Client: A phenylalanine sits amid the helical site on this target, a DUF910 family protein from Bacilli. How does the starting nanobody meet it?

Target sequence: MKTIYDIQQFLKQYGTIIYVGSRLADLELMEEELKDLYQSQLIETQKFQNALFLLRHEIQMEKEKKK

Starting nanobody: QVQLVETGGGLVQPGGSLRLSCTASGFTFGDSLLNWVRQAPGKGLEWLSGIDEETGITYYADSVKGRFTISRDNAKNTLYLQMNSLQPDDTAVYFCAKLEIDDDDDDDEYDYNIYWGQGTQVTVSS

This is the structural model for those sequences.
Amino acid sequence: MKTIYDIQQFLKQYGTIIYVGSRLADLELMEEELKDLYQSQLIETQKFQNALFLLRHEIQMEKEKKK
Amino acid sequence: QVQLVETGGGLVQPGGSLRLSCTASGFTFGDSLLNWVRQAPGKGLEWLSGIDEETGITYYADSVKGRFTISRDNAKNTLYLQMNSLQPDDTAVYFCAKLEIDDDDDDDEYDYNIYWGQGTQVTVSS
């Protein structure tokens, strides 16, 4: 996974579609869904680490924009 | 407070090897993932490798698997990235990063849980 879009497409396979009305809120919900998949053993640890790092970085960037 | 300092970057010839070090200080909660990440000129971030602090299990991106090795020295509180068979495409700023996976104590807001080093430049050129 190299982009947030890749993560969105991955989550969509498990029926996860998130529209909250802001990018930051969508990203944070995507992270929670990703953690749930990991705890349910539905995603490999390597893929989870890769996706989590990308999400956390993008969330940090979004919070910095809104300051 | 967490503080990360990278060392060991530099200029190396194609096919060469280099070992990066990241000295960590501070205390953090729970599970932490120690990571190496790079950013080449004009490109986005590329996650390279991670190690779970609690279990010691290591992970690698396909692009570096077999060439890079992540390790940790508990006595020195230092993270390492051994890089072998370096090529010009490996030229980038290399960061260590600490990723915490704990959101239990927030009211309504997610914490930023990435602690970054300043980065160390690695240049692979003849």
């Amino acid at each position: 996974m190299k982009t947030i879009y890749d993560i969105q497409q991955f989550l969509k396979q498990y029926g996860t579609i998130i529209y909250v009305g802001s990018r930051l809120a969508d990203l944070e919900l995507m992270e929670e869904e990703l953690k749930d998949l990991y705890q349910s053993q539905l995603i490999e640890t390597q893929k989870f680490q890769n996706a989590l790092f990308l999400l956390r970085h993008e969330i940090q960037m979004e919070k910095e924009k809104k300051k | 407070q967490v503080q990360l300092v990278e060392t060991g970057g530099g200029l190396v010839q194609p096919g060469g090897s280099l070992r990066l070090s990241c000295t960590a200080s501070g205390f953090t909660f729970g599970d932490s993932l120690l990571n190496w990440v790079r950013q080449a000129p004009g490109k986005g971030l590329e996650w390279l490798s991670g190690i779970d602090e609690e279990t010691g299990i290591t992970y690698y991106a396909d692009s570096v698997k077999g060439r890079f090795t992540i390790s940790r020295d508990n006595a020195k509180n230092t993270l390492y990235l051994q890089m072998n068979s370096l090529q010009p495409d490996d030229t980038a700023v290399y960061f260590c990063a600490k990723l915490e996976i704990d959101d239990d104590d927030d009211d309504d807001e997610y914490d930023y849980n990435i602690y970054w080093g300043q980065g160390t430049q690695v240049t692979v050129s003849s």

Consultant: All structures and binding outcomes here are computed estimates, and none has been measured. Numbering runs sequentially along each chain, without an antibody scheme.

That residue is the target's Phe53, surrounded by the binder's Asn35 in CDR1, Ala97 and Leu99 in CDR3, and Val37, Trp47 and Trp116 in the framework. Nearby, the binder's Tyr59 in CDR2 rests against the target's Thr45 and Gln49.

Client: Would you expect A97Q/D103Y to loosen this binder's hold?

Consultant: Yes, the predicted hold loosens. The binder's Ala97 lies against the target's Phe53, while Asp103, further along CDR3, has no steady contact. Glutamine may be too long and polar to fit beside the ring, but the mutant cannot be placed reliably, and neither substitution is tested alone.

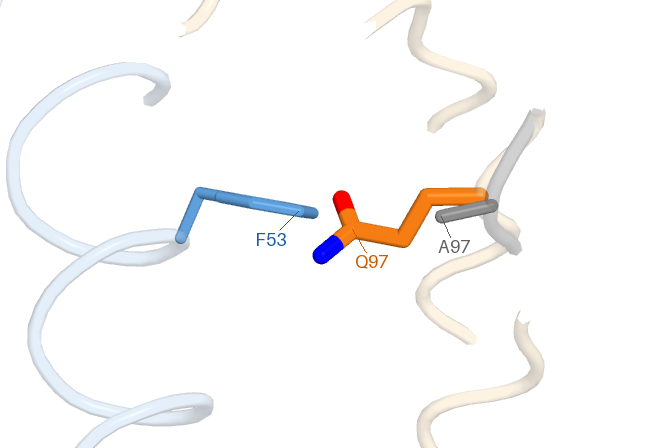
A97Q overlaid on the earlier pose, with the old side chain gray, the new one orange and the target's Phe53 blue. Dashes in these pictures mark polar contacts in a single prediction; some don't hold up in repeat predictions, and the text doesn't count them.

Client: Is N35M/L99Y/E100W/N113H expected to keep, gain or lose binding?

Consultant: It is predicted to lose binding. The binder's Asn35 and Leu99 both touch the target's Phe53, with Leu99 also reaching Leu52 and Arg56. Its Glu100 and Asn113 make little or no contact. Larger side chains might crowd the phenylalanine, though there is no trustworthy pose to confirm it.

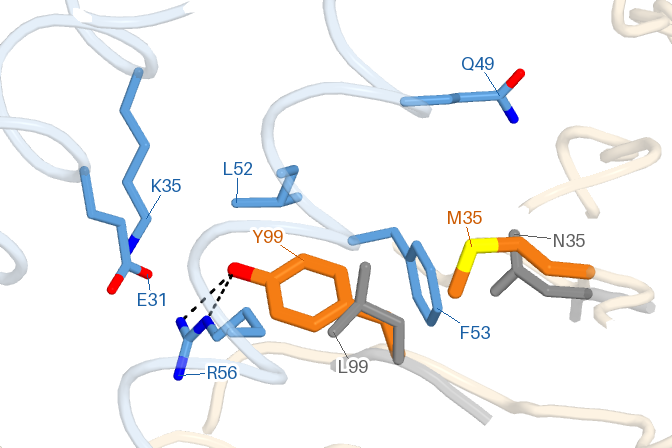
L99Y and N35M, with target residues including Gln49, Leu52, Phe53 and Arg56.

Client: How does L33H/Y110N/D111W/Y112W stack up against the starting design?

Consultant: Behind it on predicted binding, so the start stays. The binder's Leu33 meets the target's Gln49, and its Tyr110 lies on Glu32 with a backbone hydrogen bond to Lys63. Binder residues Asp111 and Tyr112 only graze the target. Adjacent tryptophans could be hard to accommodate, but the mutant's placement is too uncertain to say.

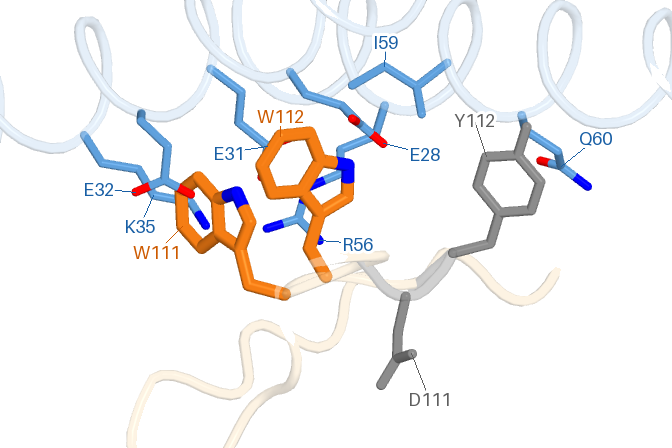
Y112W and D111W overlaid on the earlier pose, with target residues including Glu32, Lys35, Arg56 and Gln60.

Client: Would you expect Y112F to loosen the hold?

Consultant: No, it is predicted to tighten it, making this the best design so far. The binder's Tyr112 only brushes the target's Gln60, whereas Phe112 settles against Lys35, Tyr38 and Phe48 and forms a backbone hydrogen bond to Arg56. Dropping the hydroxyl plausibly makes the ring easier to bury there.

The whole pose moves too. The binder's Leu45, Ile101 and Tyr110 gain contact with the target's Phe53, Tyr38 and Gln39, respectively. Its Tyr59 leaves the target's Gln49, and its Ile114 and Trp116 leave His57.

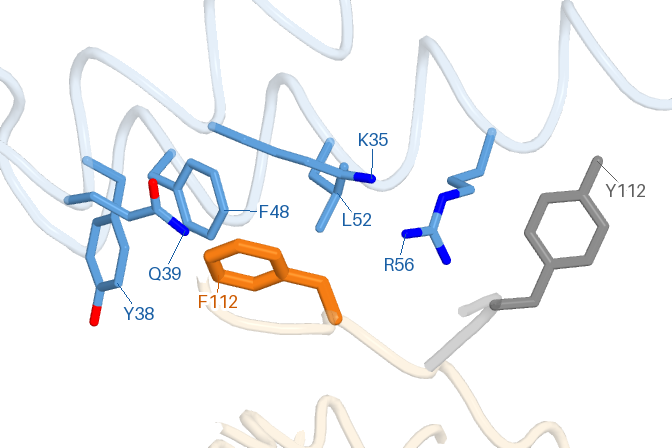
Y112F with the two binders overlaid, and target residues including Lys35, Tyr38, Phe48 and Arg56.

Client: With Phe112 carried forward, should Y59H keep, gain or lose binding?

Consultant: It is expected to lose a great deal. The binder's Tyr59 leans on the target's Thr45 and Gln46, and with histidine no dependable pose emerges. The smaller, more polar ring probably cannot cover that stretch of helix as tyrosine does.

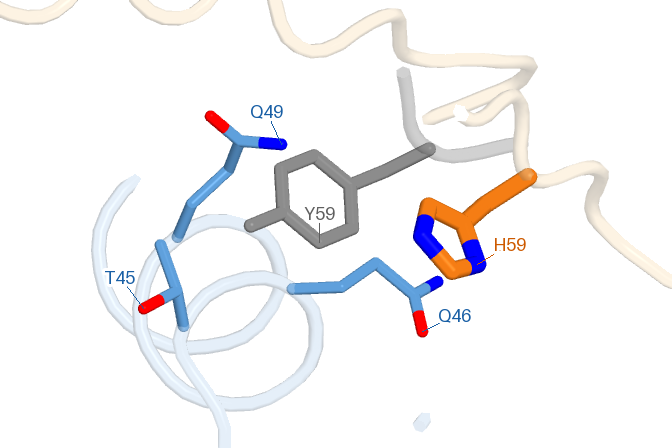
Y59H with the target's Thr45, Gln46 and Gln49.

Client: How does L33I/D103K/D108G/Y110L compare with the best design so far?

Consultant: Roughly level in the predictions, so it is not adopted. The binder's Ile33 keeps leucine's contact with the target's Gln49, and position 103 still has no steady partner. Its Gly108 adds a backbone hydrogen bond to the target's Gln39, while Leu110 touches Tyr38 as well as Gln39. Extra contacts need not bring a net gain.

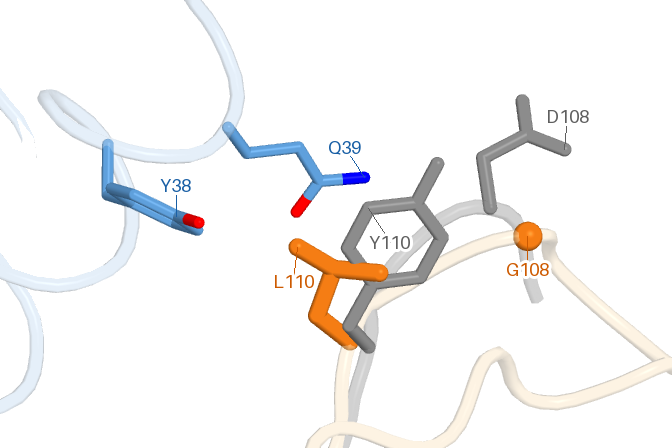
Y110L and D108G with the target's Tyr38 and Gln39.

Client: Would N35E/Y59N/L99T/Y110F loosen the hold?

Consultant: Yes, the modelled hold loosens sharply. The original binder residues touch the target at Phe53, Thr45 and Gln46, Leu52, and Gln39, in that order. A charge beside Phe53 and smaller polar side chains at 59 and 99 could each hurt, but the mutant has no credible pose and the blame cannot be divided.

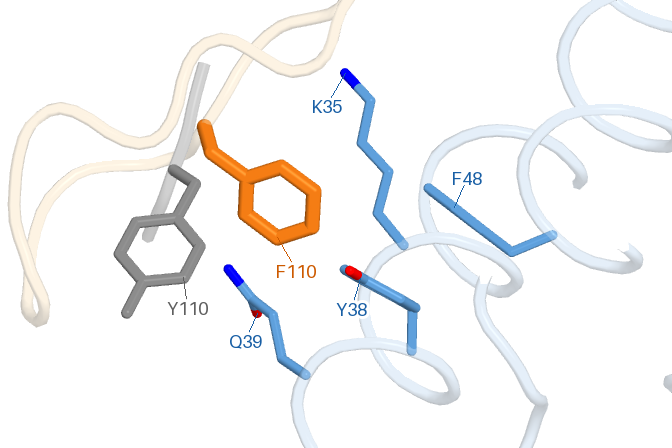
Y110F with the target's Lys35, Tyr38, Gln39 and Phe48.

Client: Is L99I expected to keep, gain or lose binding?

Consultant: The prediction is a loss. The binder's Ile99 retains the target's Leu52 and adds Phe53, but its Ile101 comes away from the target's Tyr38. Branching nearer the backbone may nudge CDR3 out of position, which suggests that shape matters here as well as hydrophobicity.

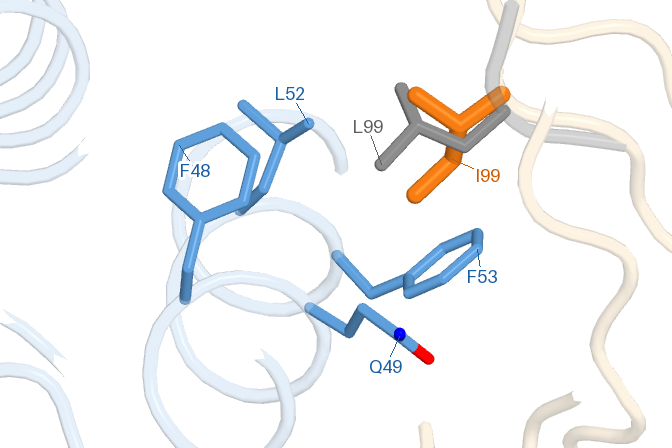
L99I with the target's Phe48, Gln49, Leu52 and Phe53.

Client: How does N35V stack up?

Consultant: Far behind the best design so far on computed binding. The binder's Asn35 sits against the target's Phe53, and the valine mutant cannot be positioned with confidence. Valine might seem a natural neighbour for an aromatic ring, but asparagine's shape or hydrogen-bonding amide apparently suits this spot better.

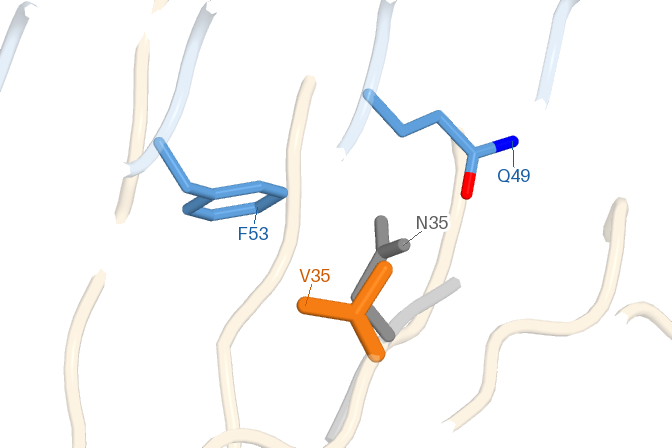
N35V with the target's Gln49 and Phe53.

Client: Would you expect D31R/L33I/D52E/Y110Q to loosen the hold?

Consultant: No, the predicted hold tightens, and all four are carried forward. The binder's Asp31 has no steady partner, but the longer Arg31 hydrogen-bonds to the target's Tyr38. Binder residues Ile33 and Gln110 preserve contacts with the target's Gln49 and Gln39, and the binder's Glu52 now just grazes Thr45. The arginine is a tempting explanation, though no mutant isolates it.

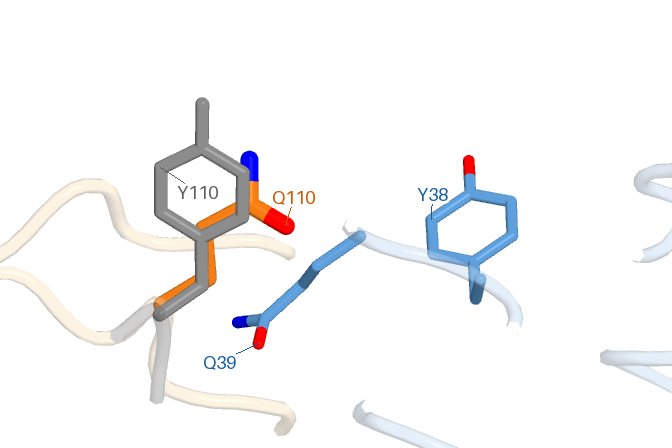
Y110Q with the target's Tyr38 and Gln39.

Client: From there, should N35S/L99H keep, gain or lose binding?

Consultant: A large loss is predicted. The binder's Asn35 by now hydrogen-bonds to the target's Gln49 besides touching Phe53, and the shorter serine does neither. At binder position 99, histidine trades the target's Leu52 for Phe53.

The binder shifts, and its Leu45, Trp47 and Ile101 lose the target's Phe53, Gln46 and Tyr38, respectively. New contacts, including hydrogen bonds to the target's Gln46 and Arg56, apparently cannot compensate.

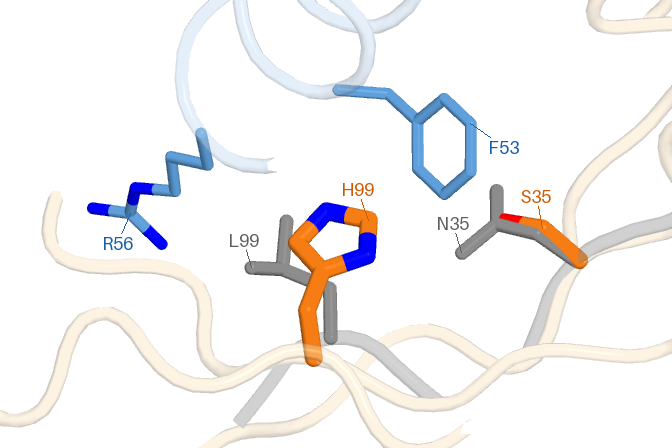
L99H and N35S with the two binders overlaid, and the target's Phe53 and Arg56.

Client: Where does R31S/E52Y/L99M/I114P stand against the best design so far?

Consultant: Far behind it in predicted binding. It removes the binder arginine that bonds to the target's Tyr38 and alters both Leu99 and Ile114, which between them cover the target's Leu52, Phe53 and Arg56. Proline could also distort the base of CDR3. With no reliable pose, these remain possibilities.

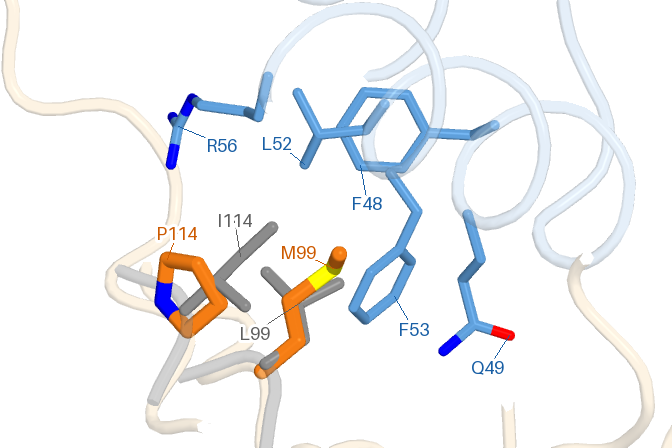
L99M and I114P overlaid on the earlier pose, with target residues including Leu52, Phe53 and Arg56.

Client: Would E109R loosen the hold?

Consultant: No, the modelled hold is about the same, so Glu109 stays. That binder residue only skims the target's Gln39, whereas arginine forms salt bridges with Glu32 and Asp36. Exposed charge pairs often yield little because water already solvates them well, which may apply here.

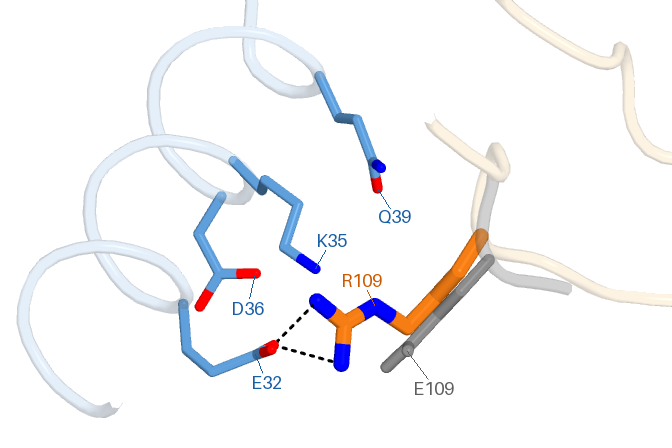
E109R with the target's Glu32, Lys35, Asp36 and Gln39.

Client: Is D102I expected to keep, gain or lose binding?

Consultant: It is expected to keep it, and is not carried forward. Neither aspartate nor isoleucine at this CDR3 position steadily touches the target, so the added hydrophobic surface presumably has nothing to rest on.

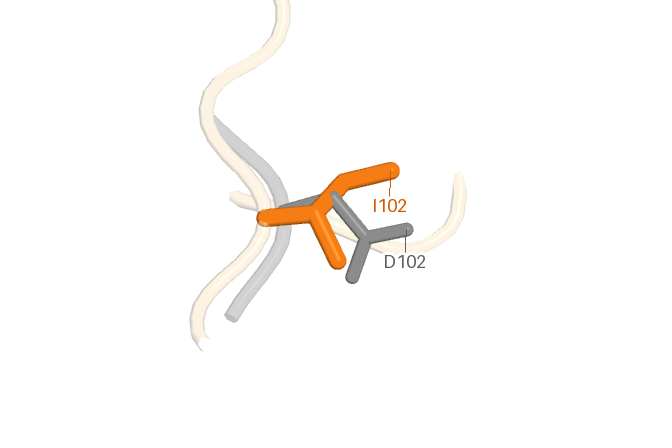
D102I, with no target residue near enough to draw.

Client: How does T55S/E100Q stack up?

Consultant: Ahead on predicted binding, so it becomes the best design so far. Neither binder position has a steady target contact before or after. The binder's Arg31 gains a hydrogen bond to the target's Thr45, so the effect may be indirect, but the contacts do not show how either substitution causes it.

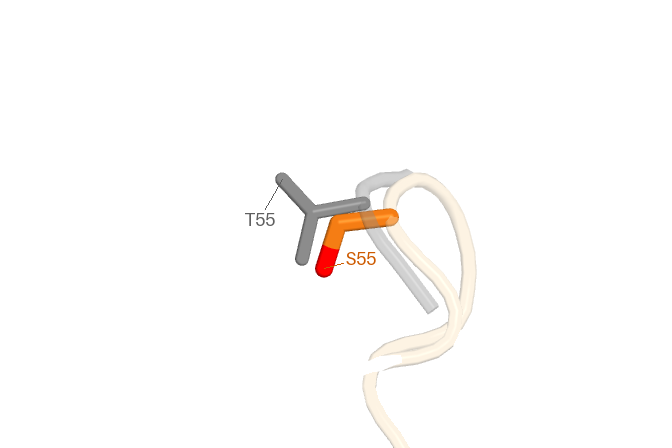
T55S, with no target residue near enough to draw.

Client: On this background, would you expect E109R to loosen the hold?

Consultant: No, the predicted hold is again about unchanged, and the substitution is left out. The binder's Glu109 now has no steady contact, and arginine once more pairs with the target's Glu32 and Asp36 without a clear benefit.

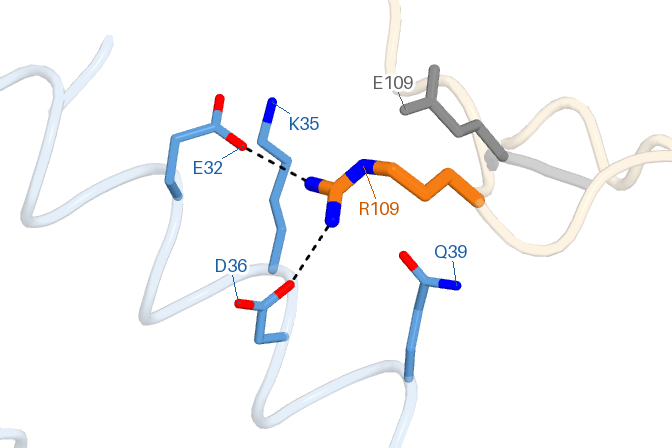
E109R on this background, with the target's Glu32, Lys35, Asp36 and Gln39.

Client: Which design is best overall?

Consultant: The one carrying D31R/L33I/D52E/T55S/E100Q/Y110Q/Y112F. Its predicted binding is far better than the start's, although the modelled interface is only moderately confident.

Final sequence: QVQLVETGGGLVQPGGSLRLSCTASGFTFGRSILNWVRQAPGKGLEWLSGIEEESGITYYADSVKGRFTISRDNAKNTLYLQMNSLQPDDTAVYFCAKLQIDDDDDDDEQDFNIYWGQGTQVTVSS

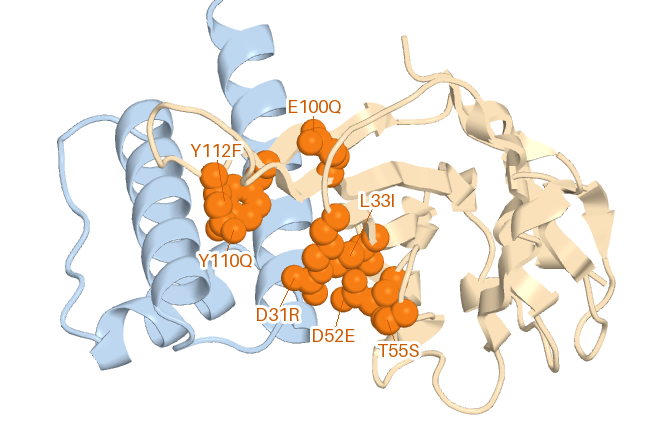
The whole final complex, with the target pale blue, the binder pale orange and side chains that differ from the start as orange spheres.

Client: What does this target want from a binder?

Consultant: The predictions favor a snug, mostly hydrophobic cradle for the target's Leu52 and Phe53, built from the binder's Val37, Leu45, Trp47, Ala97, Leu99, Ile114 and Trp116. Within it they prefer leucine at 99, probably a small residue at 97, and a polar asparagine at 35, which also bonds to the target's Gln49.

On the flanks, they favor the binder's Phe112 against the target's Lys35, Tyr38 and Phe48, and its Tyr59 over Thr45 and Gln46. A long hydrogen-bond donor at binder position 31 may help, though that evidence comes from combined substitutions. Positions 33 and 110 look more tolerant, accepting isoleucine at the first and leucine or glutamine at the second.

The predictions offer little reward for salt bridges from binder position 109 or a hydrophobic residue at 102. Above all, they argue against replacing the binder's Asn35, Tyr59 or Leu99, even with side chains of similar size or character.